Researcher: The target is a helix-turn-helix domain protein from an uncultured Caudovirales phage. The site spans a helical surface and a neighbouring loop, both rich in basic residues.

Target sequence: MTDTKTLGPRELAAILHKGVDTIKTDSRRRPETLPPRLKIPGSNRLLWLESDVVAWLQACRTAGDEQ

Starting 94-residue minibinder: SESETVRRLERMLQRVANLLANDDPRAMKALDEFVSFLFKSFPGIRKYVSPEDFLDQVFIALMTGEEEDIKKVYDILSKQSPMLAEAFLKVALQ

Modelled complex:
Amino acid sequence: MTDTKTLGPRELAAILHKGVDTIKTDSRRRPETLPPRLKIPGSNRLLWLESDVVAWLQACRTAGDEQ
Amino acid sequence: SESETVRRLERMLQRVANLLANDDPRAMKALDEFVSFLFKSFPGIRKYVSPEDFLDQVFIALMTGEEEDIKKVYDILSKQSPMLAEAFLKVALQ
């Protein structure tokens, strides 16, 4: 099921054109600057659903168009 | 003693890992308490990293499980106490 693809920090960093360390640090310090993370009960791993990342990017595009 | 201090730090860190794994809002306070007690117990760490930056490094190591992230924390801790570094590794690799 292609709509359930999960991404780690390295994949997200590539998509957002940010450093991997920036993604990792921001996940604690500024989580609002990143797409919503995938929270799996019993797991503390940093993961994202690709579909959530796409939706978040679309929202960023709309906000940027208003500028 | 160092052994008793390290065992307490290990238990505190294990609690942080468990809270993070359950998305528990108490996780950040627990992490802050761990870092505070760690820096009080092993003040030499300040030579290498600030408490705030080390808090980030510990958080990242626990949340990624990646070798490079774990190694950053491990290397700093091992300069203070090999026992402490091994306790950290035990929690981080589970």

Modeller: All structures and binding effects here are computed predictions; none is measured.

Researcher: What does the binder mutation A21R do, in helix 1?

Modeller: Predicted affinity rises, making this candidate the baseline. Ala21 packs against the target's Gly42 and Ser43, with backbone hydrogen bonds. Arg21 packs against Gly42 and Asn44 instead, so its longer side chain may cover the loop better.

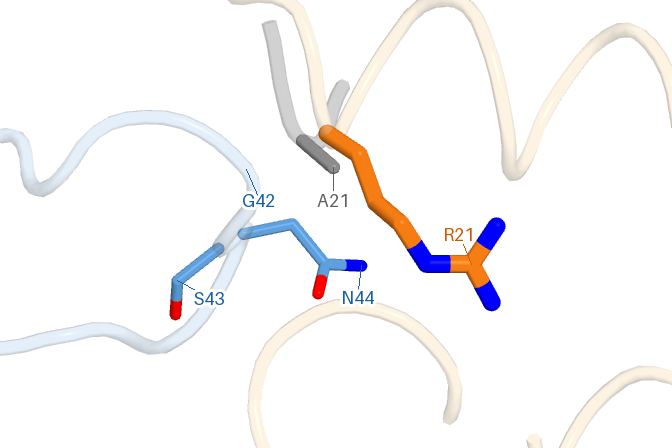
A21R beside the target's Gly42, Ser43 and Asn44, with the old side chain gray, the new one orange and target residues blue. Throughout, dashed lines are the polar contacts of just the one model drawn; the discussion ignores those that don't recur across predictions.

Researcher: And D56S with T64M, in helix 4?

Modeller: The predicted effect is strongly negative. Asp56 forms salt bridges with the target's Arg28 and Arg29, while Thr64 rests against its Lys24 and hydrogen-bonds through the backbone to Arg45. The candidate has no reliable bound structure, and either mutation could be responsible.

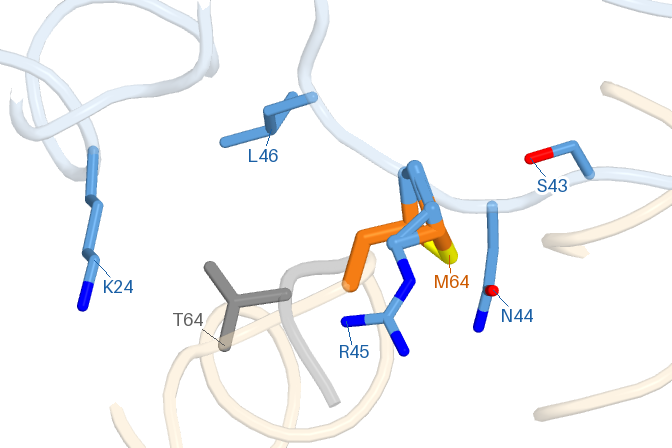
T64M near the target's Lys24, Arg45 and Leu46.

Researcher: What about D23I in a loop, with E68Y in helix 5?

Modeller: Together they are expected to hurt badly. Ile23 touches the target's Lys39 and Pro41 but lacks Asp23's salt bridge to Lys39. Tyr68 gives up Glu68's bridge to the target's Lys24 and only grazes its Asp21. Losing complementary charges probably outweighs the added packing.

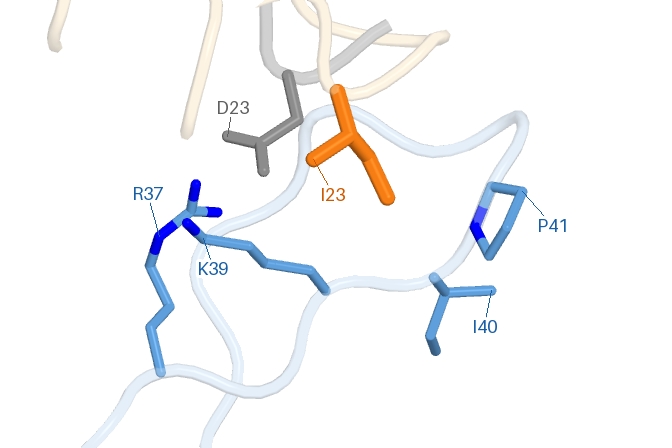
D23I near the target's Lys39 and Pro41.

Researcher: D53E and F59Y, both in helix 4?

Modeller: Predicted affinity hardly moves, so the baseline stays. Glu53 only brushes the target's Arg29, where Asp53 forms a salt bridge. Tyr59 lies against the target's Arg28 just as Phe59 does.

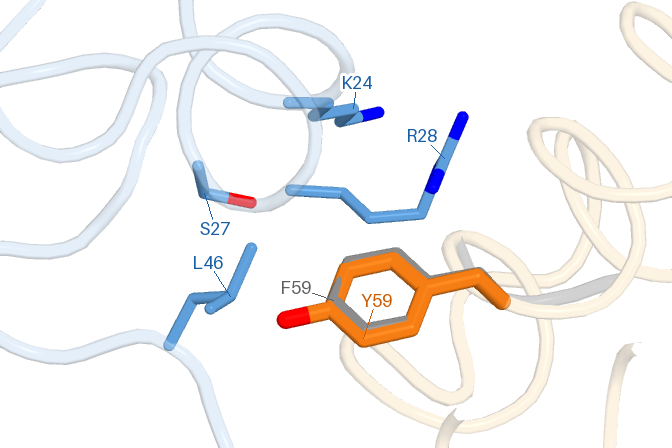
F59Y near the target's Ser27 and Arg28.

Researcher: What does M63V do, further along that helix?

Modeller: The predicted effect is neutral, and it is not kept. Val63 retains Met63's packing and backbone hydrogen bond with the target's Leu46 but no longer reaches Asn44. The binder's Lys72 also loses its bridge to the target's Asp21.

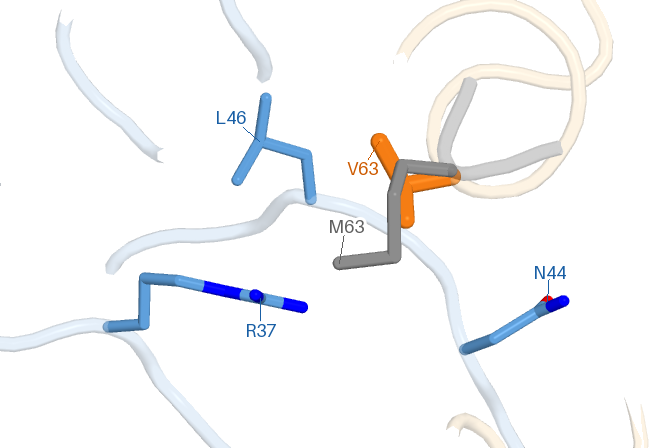
M63V near the target's Asn44 and Leu46.

Researcher: And M63V combined with L20M in helix 1?

Modeller: This pair is expected to help, and both join the baseline. Val63 again holds the target's Leu46. Leu20 skims the target's Asn44, and Met20 skims Ser43 too. Since M63V alone is neutral, the gain seems to come from Met20 or the combination, though such faint contacts hardly explain it.

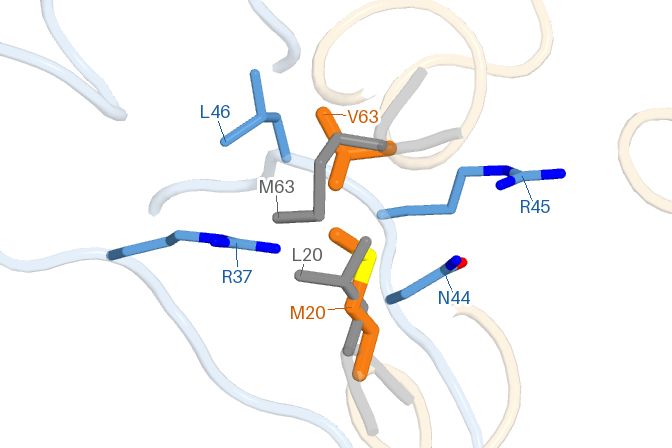
L20M and M63V near the target's Arg37, Asn44 and Leu46.

Researcher: How about L55E in helix 4 with D69I in helix 5?

Modeller: Predicted affinity falls sharply. Glu55 adds a salt bridge to Leu55's packing on the target's Arg28, but Ile69 abandons Asp69's hold on the target's Lys24. The binder's Asp53, Glu66 and Glu68 also lose bridges, to Arg29, Arg10 and Lys24 respectively. One new charge pair apparently cannot offset the wider disruption.

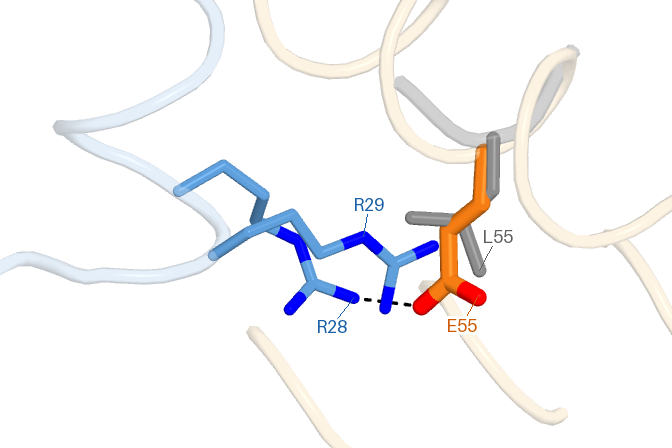
L55E near the target's Arg28 and Arg29.

Researcher: What happens with T64P?

Modeller: It is expected to hurt severely. Thr64 packs against the target's Lys24, whereas with Pro64 no dependable complex emerges. Proline lacks an amide hydrogen and may distort the end of helix 4, which meets the target's loop.

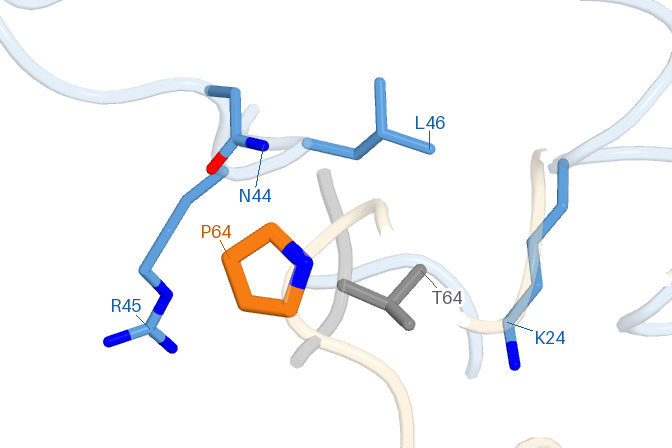
T64P near the target's Lys24, Asn44 and Arg45.

Researcher: And M20K?

Modeller: The predicted effect is large and negative. Met20 lightly touches the target's Ser43 and Asn44, while Lys20 puts a positive charge near its Arg37. Repulsion is a plausible cause.

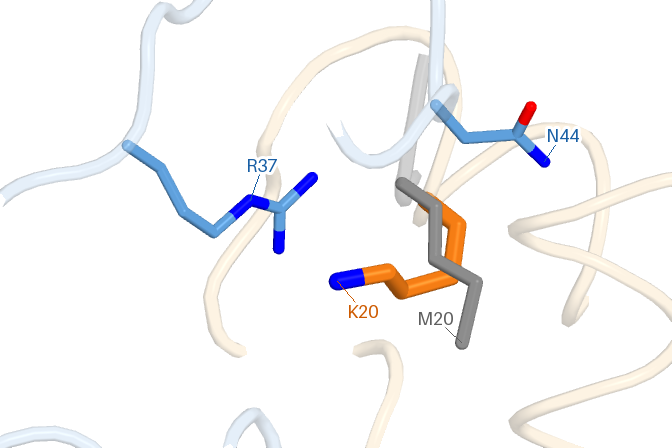
M20K near the target's Arg37 and Asn44.

Researcher: What does V63Y give?

Modeller: A steep fall in predicted affinity. Val63 sits against the target's Leu46, backbone bonded to backbone, but Tyr63 leaves the binding arrangement uncertain. A rigid ring may not fit so close to the loop.

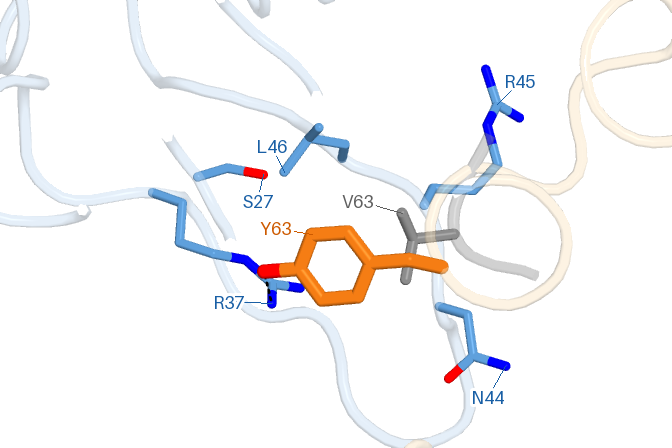
V63Y near the target's Ser27, Asn44 and Leu46.

Researcher: How does R21W fare?

Modeller: Predicted affinity falls a long way. Trp21 keeps Arg21's backbone bond to the target's Gly42, shifts its packing from Gly42 to Ser43, and adds a hydrogen bond to Asn44. These contacts don't account for the loss, though a bulky ring may suit the loop less than a flexible chain.

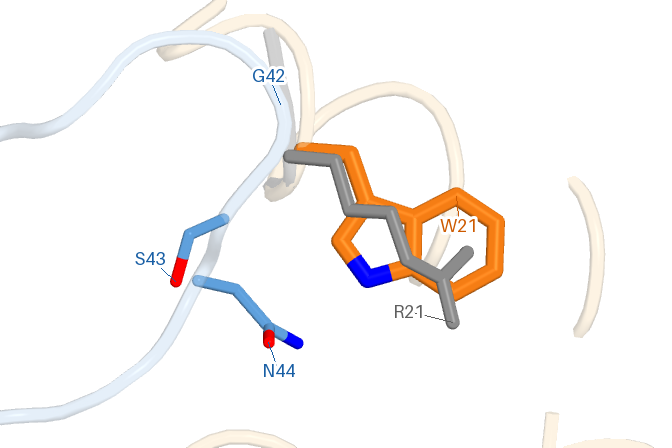
R21W beside the target's Gly42, Ser43 and Asn44.

Researcher: What about P51F, early in helix 4?

Modeller: Its predicted effect is positive, so it enters the baseline. Neither Pro51 nor Phe51 makes lasting contact with the target, but the neighbouring Glu52 regains a salt bridge to the target's Arg28. The benefit may be indirect, through how helix 4 is positioned.

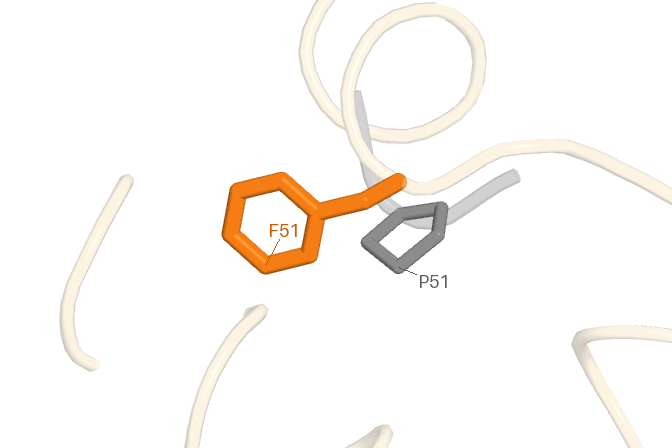
P51F, with no target residue close enough to be drawn.

Researcher: And E52Q with D56Y?

Modeller: That candidate is expected to hurt greatly. Glu52 pairs with the target's Arg28, and Asp56 with its Arg28 and Arg29. With both acids replaced, no trustworthy bound structure remains. Lost charge is a likely reason, though tyrosine's bulk could contribute.

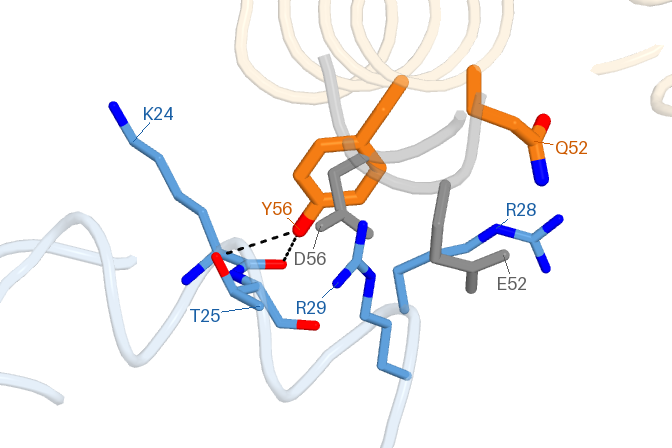
E52Q and D56Y near the target's Thr25, Arg28 and Arg29.

Researcher: What does D56Q do alone?

Modeller: Predicted affinity falls. Gln56 hydrogen-bonds to the target's Arg28 and Thr25 backbone and packs against both and Arg29, but Asp56's salt bridges are gone. The binder's Phe59 also slips off the target's Ser27. Neutral hydrogen bonds seem a poor substitute for charge here.

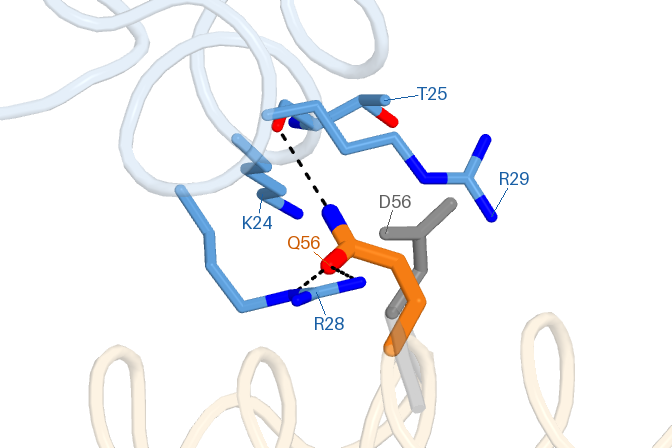
D56Q near the target's Thr25, Arg28 and Arg29.

Researcher: And V63I?

Modeller: The predicted effect is heavily negative. Ile63 keeps Val63's packing and backbone bond with the target's Leu46, while the binder's Asp69 comes near the target's like-charged Asp21. That explains little. Perhaps the site accepts flexible methionine or compact valine but not a larger branched side chain.

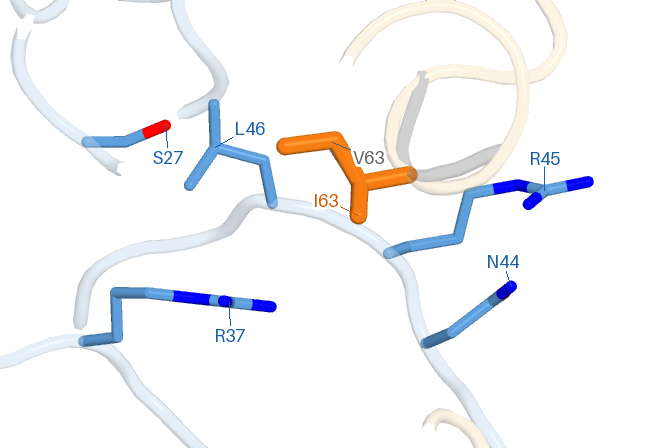
V63I near the target's Ser27, Asn44 and Leu46.

Researcher: How does E52L compare?

Modeller: It is expected to hurt. Glu52's salt bridge to the target's Arg28 gives way to glancing contact between Leu52 and Arg28 and Arg29. This suggests the acid matters in its own right.

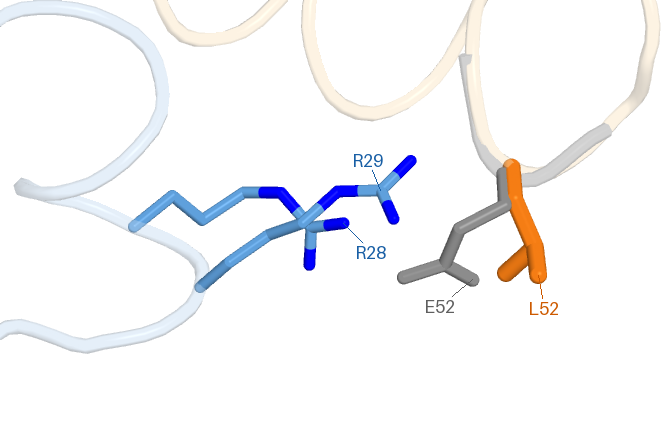
E52L near the target's Arg28 and Arg29.

Researcher: What about D53K?

Modeller: Predicted affinity is essentially unchanged, and the baseline stands. Lys53 only grazes the target's Arg29, losing Asp53's salt bridge, and the binder's Asp56 stops packing against that arginine. As with D53E, this bridge appears dispensable.

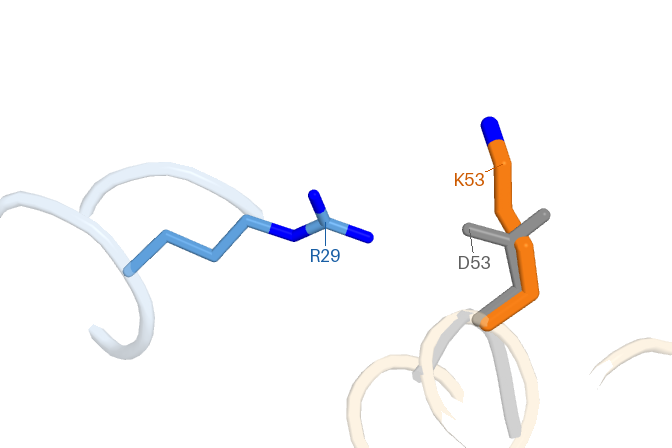
D53K near the target's Arg29.

Researcher: And M28V, in helix 2?

Modeller: It is expected neither to help nor to hurt, and is not adopted. The binder's Met28 scarcely reaches the target's Arg28, and Val28 has no persistent contact, so there seems little to lose.

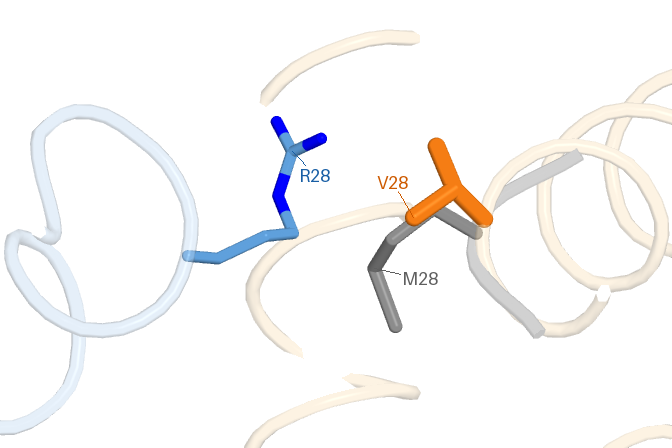
M28V near the target's Arg28.

Researcher: Which design comes out best?

Modeller: The one carrying L20M, A21R, P51F and M63V. Its predicted binding is far better than the starting design's, and its interface is modelled with confidence.

Final sequence: SESETVRRLERMLQRVANLMRNDDPRAMKALDEFVSFLFKSFPGIRKYVSFEDFLDQVFIALVTGEEEDIKKVYDILSKQSPMLAEAFLKVALQ

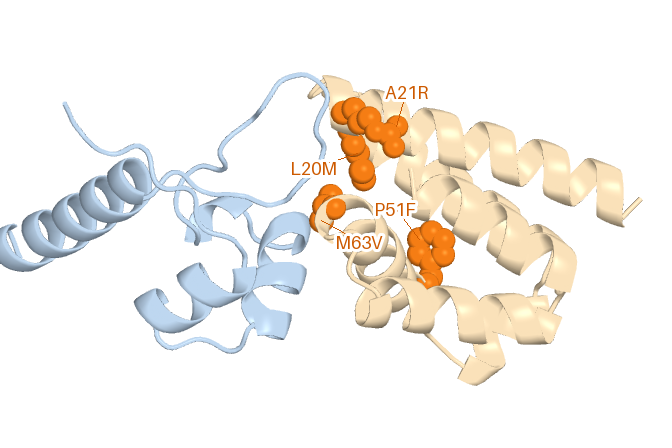
The final complex, with the target pale blue, the binder pale orange and side chains that differ from the start as orange spheres.

Researcher: So what does this target want from a binder?

Modeller: The predictions favor acids facing its basic residues. The binder's Glu52 and Asp56 at the target's Arg28 and Arg29 have the clearest support, while position 53 is forgiving. Binder Asp23 pairs with target Lys39, and binder Glu66, Glu68 and Asp69 surround target Lys24, though the evidence for keeping Asp23, Glu68 and Asp69 comes only from paired mutations.

Along binder helix 4, Leu55 and Phe59 pack against the target's Arg28, and Ile60 and Thr64 against its Lys24. Binder Leu62 and Val63 secure the target's loop through backbone hydrogen bonds. The predictions favor valine or methionine at binder position 63, flexible Met20 and Arg21 beside the loop, and Phe51 just outside the interface. They argue against neutralizing positions 52 or 56, and against lysine at 20, tryptophan at 21, isoleucine or tyrosine at 63, and proline at 64.